The target is peroxiredoxin-6.

Target sequence: MQGMLLGDVFPNFEADSTFGQMKLHDFLGDSWGVLFSHPGDFTPVCTIELGRAAQLSPEFSKRNVKLMALSVDSLQEHHDWSKVCLCPSEVCASVDQLFPFPIIADDRRELVEKLGMLDPEEKDRNGMPLSARCVFVIGPDKKLKLSILYPATTGRNFDEILRVIDSLQLTAHNRVATPVDWRPGNSVMVPPRIPETEAATLFPAGIYTKDLPSGKK

Starting minibinder sequence: GRRIIINITVIEDGLDDEQRERLERRINALRILVNYRYSSDDDDDETFNFIIEASKNGFSVRRLPQ

Modelled complex:
Amino acid sequence: MQGMLLGDVFPNFEADSTFGQMKLHDFLGDSWGVLFSHPGDFTPVCTIELGRAAQLSPEFSKRNVKLMALSVDSLQEHHDWSKVCLCPSEVCASVDQLFPFPIIADDRRELVEKLGMLDPEEKDRNGMPLSARCVFVIGPDKKLKLSILYPATTGRNFDEILRVIDSLQLTAHNRVATPVDWRPGNSVMVPPRIPETEAATLFPAGIYTKDLPSGKK
Amino acid sequence: GRRIIINITVIEDGLDDEQRERLERRINALRILVNYRYSSDDDDDETFNFIIEASKNGFSVRRLPQ
């Protein structure tokens, strides 16, 4: 199975999560989404990643982005893990406080197989494959806008995830592209246009640059 | 540098060996997260107090007030 390609519409899958049973498209509504998988609950790298994602939840919310985590661990493992990951913060004064985003239980591996999120080099104690450190950015149109696949030994950079979301949202609202090493506030590129009516005339080949939102190049 | 002190009170009841190993993984994850998130060059030590309850029927963790 090839998994998800850019521009593919995500299936409106139904899944059990720490927020209860959910359907993807209903959960997302009009927002962007980030679906990220991890190899295993309670492992060191996954735990600090989940804790970091929880800390950054307001930054995703500001961008109209809903987070969703996923692994092949059971729903009960996710419930227990969310308690551990939330507990150290000052906001964990209440034992009933919910984790800020759902953690999807794909213990039958149906979603990870369909979406191409398995890591064949990582196995549970029964020899069954685990999910990779995958990141899918989903647009409000429910299409895959960007994916990043990390091996188990490389922790993810959530600042980079925020950066690429900023680029995707900027380019969704403007006919521009973000250049190499782009950061929010840097200049963007305006792709050249070649009108068909000028085919007999030599066009100046070039890439126009444009500053957004500063309006300078 | 700053010293992180983590006190975890564990109340367990009726765990088999596999469940006890899982409990140890949960405790270790909590220690790792606290040390990673709150390590700094601050002058003050910080103490974190947790209570963990584990049985065949459930798991809970709660941060106690300082």

All structures and binding changes here are computed predictions, not measurements.

## Trial 1: R62M

Problem: Could the swap R62M cost the binder some of its grip on the target? The reference, meaning the best design so far, is the starting sequence.

Solution: No, the predicted grip stays about as before. On the binder's third strand, R62 rests against target V95, whereas methionine meets target C92. Binder R63 gains a backbone hydrogen bond with C92, and binder V61 loses touch with target V84. Gains and losses seem to cancel, and the reference stands.

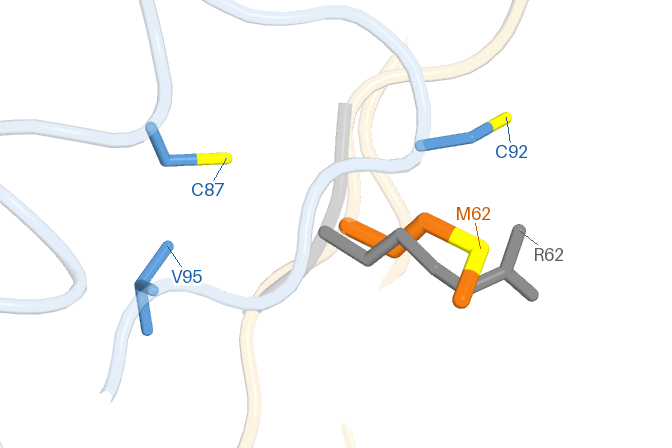
R62M beside target C87, C92 and V95, with the old side chain gray, the new one orange and target residues blue. Throughout, dashed lines are the polar contacts of just the one model drawn; the text goes by what most predictions agree on, which may be fewer bonds.

## Trial 2: L33A and Y36T

Problem: Would the L33A and Y36T variant hurt the binder's grip?

Solution: No, it is predicted to improve it. On the binder's first helix, L33 lies against target C85 and P88, and Y36 against target I48. Their smaller replacements only graze the surface. Binder I32 gains target T47, while binder R37 leaves target Q55 and binder F59 loses its backbone hydrogen bond to target K83. These contacts do not readily explain the gain, and neither swap can be credited alone. Both enter the reference.

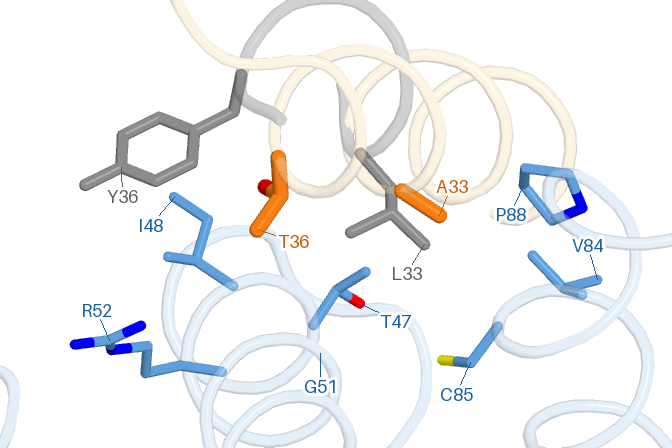
L33A and Y36T among target residues including T47, I48, C85 and P88.

## Trial 3: I32W

Problem: Assess whether I32W damages binding to the target.

Solution: It does; predicted binding suffers greatly. From the binder's helix, I32 nestles against target P44, T47 and I48, a largely nonpolar patch. With tryptophan, no reliable bound arrangement emerges. Its double ring is probably too bulky for the space, and I32 stays.

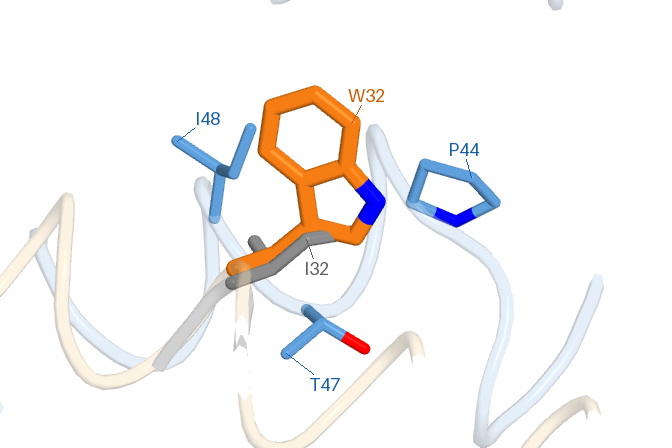
I32W next to target P44, T47 and I48.

## Trial 4: R26E

Problem: Does R26E reduce the binder's affinity for the target?

Solution: Yes, it sharply reduces the predicted affinity. The binder's helical R26 leans on target F42 and forms salt bridges with target E77 and D80. The variant cannot be placed with confidence. Glutamate would put a negative charge beside two acidic side chains, likely turning attraction into repulsion. The reference keeps R26.

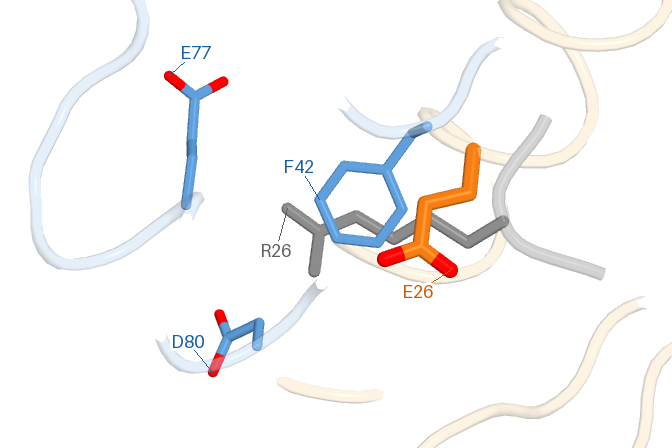
R26E with target F42, E77 and D80.

## Trial 5: R25K and I32V

Problem: Could R25K with I32V cost the binder some of its grip?

Solution: Yes, the modelled grip loosens. On the binder's helix, K25 settles against target F42, which R25 only brushes, and V32 still reaches target P44, T47 and I48. Binder F59 regains its hydrogen bond to target K83, but binder P65 loses target V91. Valine, one carbon smaller, may fill the patch less well, though the pairing leaves the cause open. Neither swap is kept.

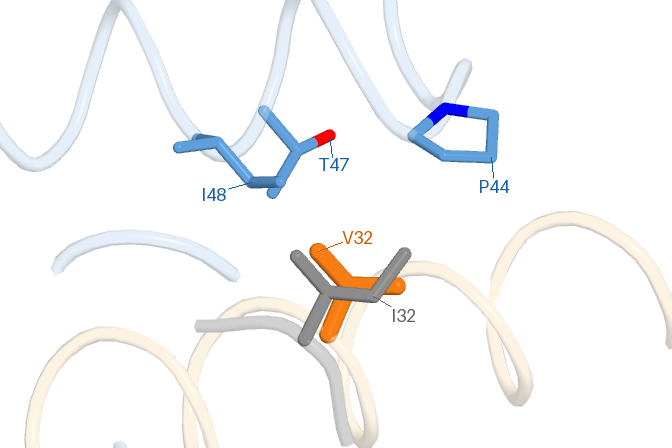
I32V beside target P44, T47 and I48.

## Trial 6: R25K and A33H

Problem: Would the R25K and A33H variant hurt the binder's hold on the target?

Solution: Yes, it is expected to weaken binding severely. In the reference helix, R25 skims target F42, and A33 lightly meets target T47, V84, C85 and P88. The variant yields no trustworthy complex. Lysine preserves the charge, so a rigid, polar histidine crowding that mostly nonpolar site is the likelier cause, though unproven. Both swaps are dropped.

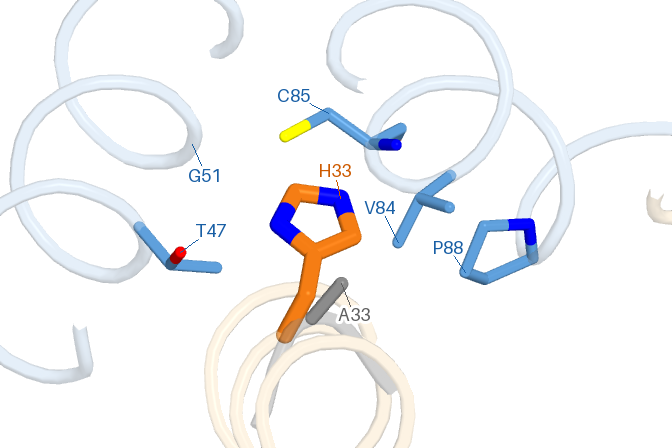
A33H, with the variant laid onto the reference pose, near target T47, V84, C85 and P88.

## Trial 7: I32R

Problem: Assess whether I32R damages binding.

Solution: It does; computed binding falls steeply. The fit of binder I32 against target P44, T47 and I48 gives way to an uncertain placement. Arginine is long and charged, and these residues offer no countercharge to repay its loss of surrounding water. As with tryptophan, the result suggests a preference for a compact hydrocarbon. I32 remains.

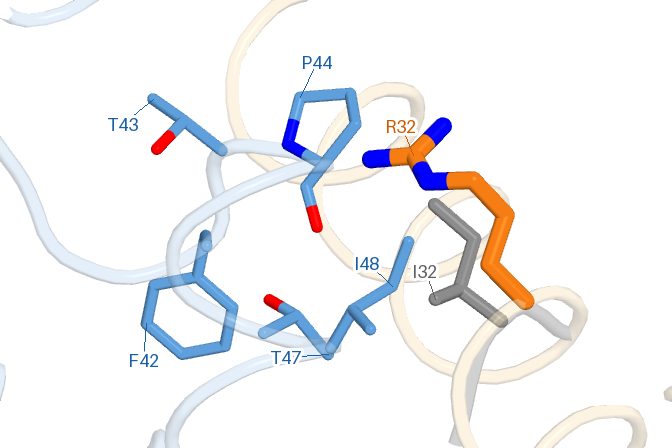
I32R, with the variant overlaid on the reference pose, near target P44, T47 and I48.

## Trial 8: T36V

Problem: Does T36V reduce the binder's affinity?

Solution: Yes, it reduces the predicted affinity. T36 on the binder's helix makes only glancing contact with target I48 and Q55, yet the valine variant has no dependable bound structure. The contacts do not explain this. Valine has nearly the same shape with a methyl in place of the hydroxyl, so that polar group may be useful here. T36 is retained.

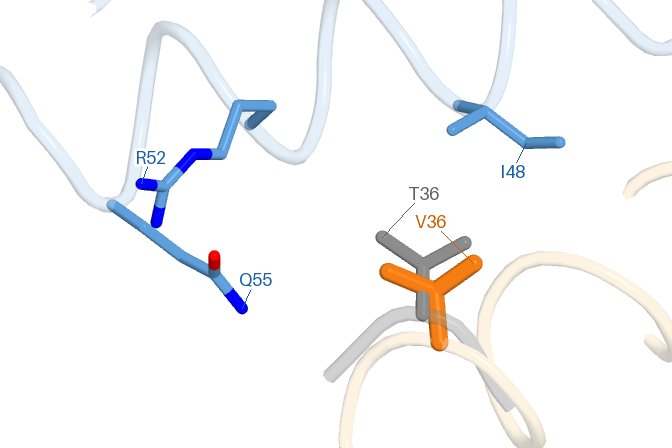
T36V near target I48, R52 and Q55.

## Trial 9: A33L and F59W

Problem: Could A33L with F59W cost the binder some of its grip?

Solution: Yes, the predicted grip loosens. The binder's helical A33 just reaches target T47, V84, C85 and P88, while F59 on its third strand lies against target D80 and V84. Both swaps add bulk near V84, and the variant's position on the target is unresolved. Crowding is plausible, but this trial cannot assign it to either swap. The reference is unchanged.

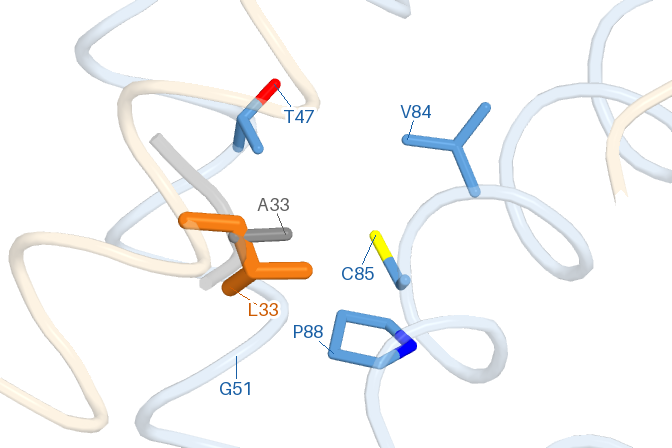
A33L amid target T47, G51, V84, C85 and P88.

## Trial 10: R25P and F48Q

Problem: Would the R25P and F48Q variant hurt the binder's grip?

Solution: Yes, modelled binding is far weaker, with no convincing complex. Binder R25 only brushes target F42, and binder F48, on the second strand, hardly reaches target P88. The damage may therefore lie in the binder's own fold: proline disrupts helices, and glutamine could remove nonpolar support from the strand. Neither is carried forward.

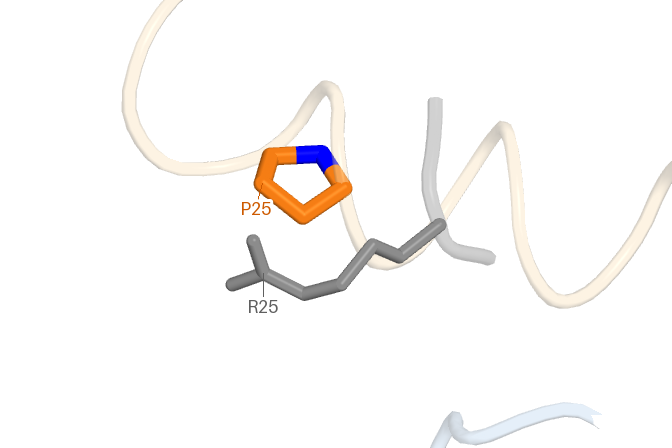
R25P, with no target residue close enough to be drawn.

## Trial 11: R37L and S39G

Problem: Assess whether R37L with S39G damages binding.

Solution: It doesn't; predicted binding improves. Binder R37, at the helix's end, touches target S89. Leucine instead sits against I48, G51 and R52 on a target helix, with a backbone hydrogen bond to target Q55. Binder Y38 shifts its hydrogen bond from the backbone of target P88 to that of C85 and picks up S89, while binder I32 loses target T47.

Binder loop position 39 has no lasting contact before or after. Leucine's nonpolar fit is thus the more visible explanation, although glycine may help the loop adjust. Both swaps join the reference.

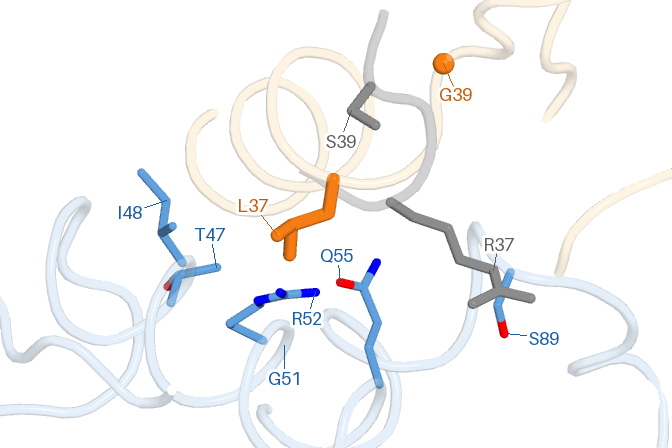
R37L and S39G with target residues including I48, G51, R52, Q55 and S89.

## Trial 12: A33L

Problem: Does A33L alone reduce the binder's affinity?

Solution: No, it raises the predicted affinity. Alanine on the binder's helix scarcely reaches the target, whereas leucine presses against target T47, C85 and P88. Binder A29 gains target T47, and target C92 gains a backbone hydrogen bond with binder R63 and contact with binder P65. Fuller packing apparently outweighs the lost hydrogen bonds from binder L37 to target Q55 and from binder Y38 to target C85.

L33 returns to the reference. The contrast with trial 9 could reflect the absence of F59W or the presence of L37 and G39.

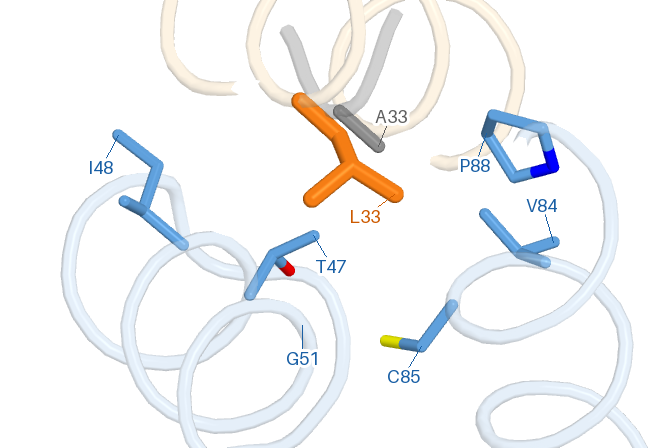
A33L surrounded by target residues including T47, I48, C85 and P88.

## Trial 13: F59L

Problem: Could F59L cost the binder some of its grip?

Solution: Yes, the computed grip loosens greatly. In the current reference, F59 on the third strand covers target D80 and V84 and has a backbone hydrogen bond to target K83. Leucine keeps that bond and the D80 contact but loses V84. The broad aromatic ring probably supplies nonpolar coverage that leucine cannot, and F59 stays.

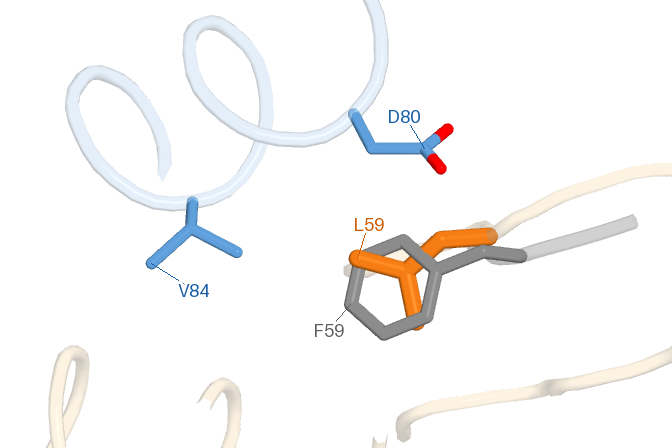
F59L beside target D80 and V84.

## Trial 14: R25V and A29I

Problem: Would the R25V and A29I variant hurt the binder's grip?

Solution: No, binding is expected to hold about steady. On the binder's helix, V25 grazes target F42 much as arginine does. I29 keeps alanine's contacts with target F42 and T47 and adds T43 and P44. However, binder E18 loses its salt bridge to target R125, and binder L30 loses target P88, which may offset the gain. Neither swap is adopted.

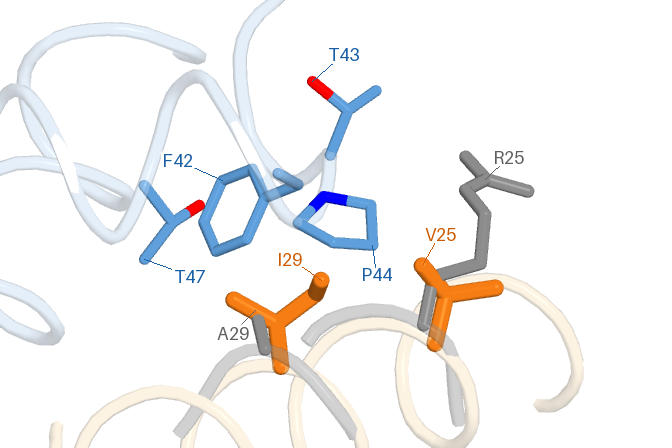
A29I and R25V with target F42, T43, P44 and T47.

## Trial 15: L37S and P65W

Problem: Assess whether L37S with P65W damages binding.

Solution: It does; predicted binding suffers badly, and no clear docking emerges. Binder L37 spans target I48, G51, R52 and Q55, while P65 in the binder's tail rests on target V91 and C92. Small, polar serine likely gives up leucine's packing, and tryptophan may disturb the tail. Their effects cannot be separated, and both are discarded.

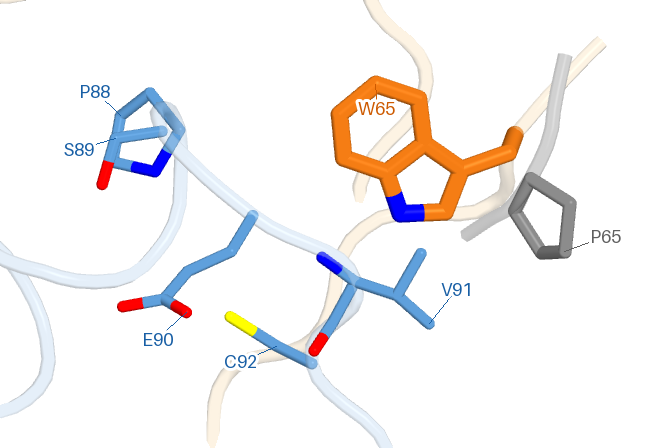
P65W near target P88, S89, E90, V91 and C92.

## Trial 16: T36Y and P65R

Problem: Does T36Y with P65R reduce the binder's affinity?

Solution: No, it leaves the predicted affinity about as it is. The binder's helical T36 now rests on target I48, and tyrosine does the same. In the tail, arginine gives up proline's contacts with target V91 and C92 and finds no stable partner. Those contacts seem dispensable, unless tyrosine compensates for them. The reference keeps T36 and P65.

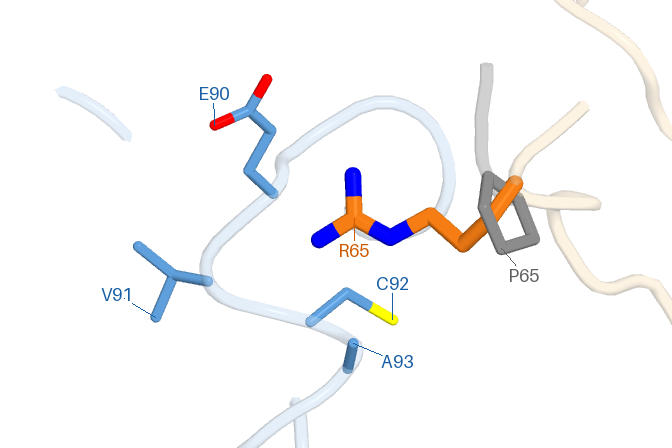
P65R beside target E90, V91, C92 and A93.

## Trial 17: I32E and F50N

Problem: Could I32E with F50N cost the binder some of its grip?

Solution: Yes, the modelled grip loosens drastically. Binder I32 meets target P44 and I48, and F50 on the binder's second strand lies against target C87 and P88. The variant has no credible placement. Both swaps bring polar groups to nonpolar surfaces, so either could be responsible. Neither is kept.

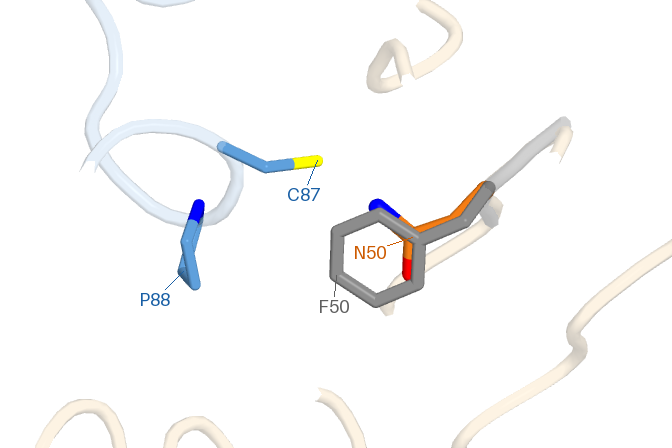
F50N next to target C87 and P88.

## Trial 18: R22E and I32M

Problem: Would the R22E and I32M variant hurt the binder's grip?

Solution: Yes, predicted binding is much weaker, and the bound structure is uncertain. On the binder's helix, R22 lies just within reach of target E77, which could repel a glutamate. Methionine is nonpolar but longer and more flexible than I32, and may fit target P44 and I48 less snugly. Neither effect is isolated, and the reference stands.

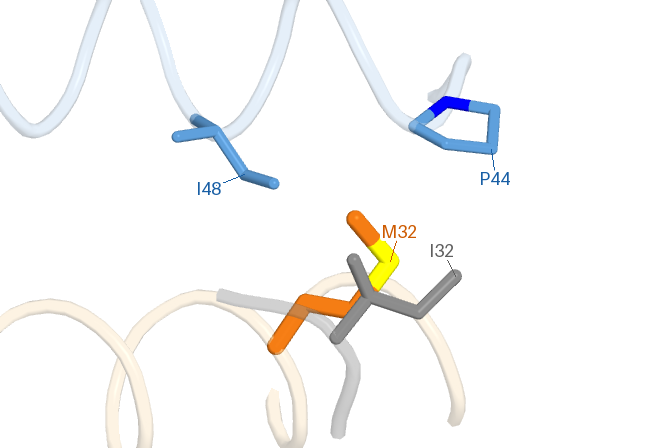
I32M beside target P44 and I48.

## The final design

The best design is the reference from trial 12, which differs from the start by Y36T, R37L and S39G. It is predicted to bind far better than the start, with a confidently modelled interface.

Final sequence: GRRIIINITVIEDGLDDEQRERLERRINALRILVNTLYGSDDDDDETFNFIIEASKNGFSVRRLPQ

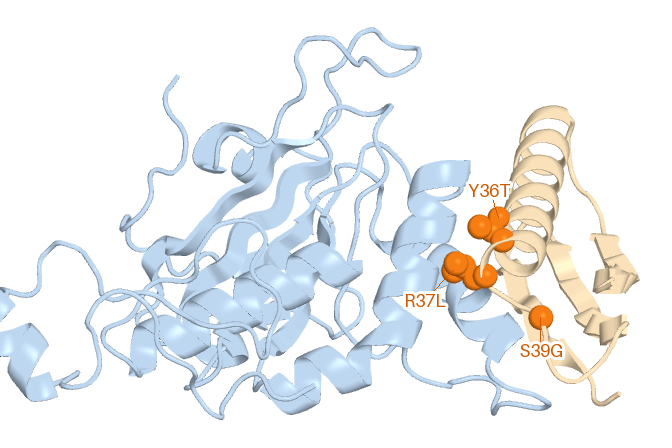
The whole final complex, with the target pale blue, the binder pale orange and side chains that differ from the start as orange spheres.

## What this target wants

The predictions favor a binder helix with a nonpolar face of medium-sized side chains: I32 against target P44 and I48, L33 against target T47, C85 and P88, and L37 along target I48, G51, R52 and Q55. Context matters, since L37 is introduced together with G39, and L33 shows its benefit with both in place. Earlier on the helix, they favor positively charged R26 facing target E77 and D80.

On the binder's strands, they favor aromatic F59 over target D80 and V84. Binder L30, V34, Y38, F50, V61 and R63 complete the cover around target V84 to P88, though none is tested alone. Binder positions 29, 62 and 65 appear more tolerant, and position 36 accepts threonine or tyrosine, while valine fares worse.

The predictions argue against a negative charge at binder position 26, a very bulky or charged residue at 32, and shrinking F59 to leucine. Less certainly, because the evidence comes from paired swaps, they also disfavor valine or methionine at 32, glutamate at 22, proline within the helix, and polar replacements at 33, 37, 48 or 50.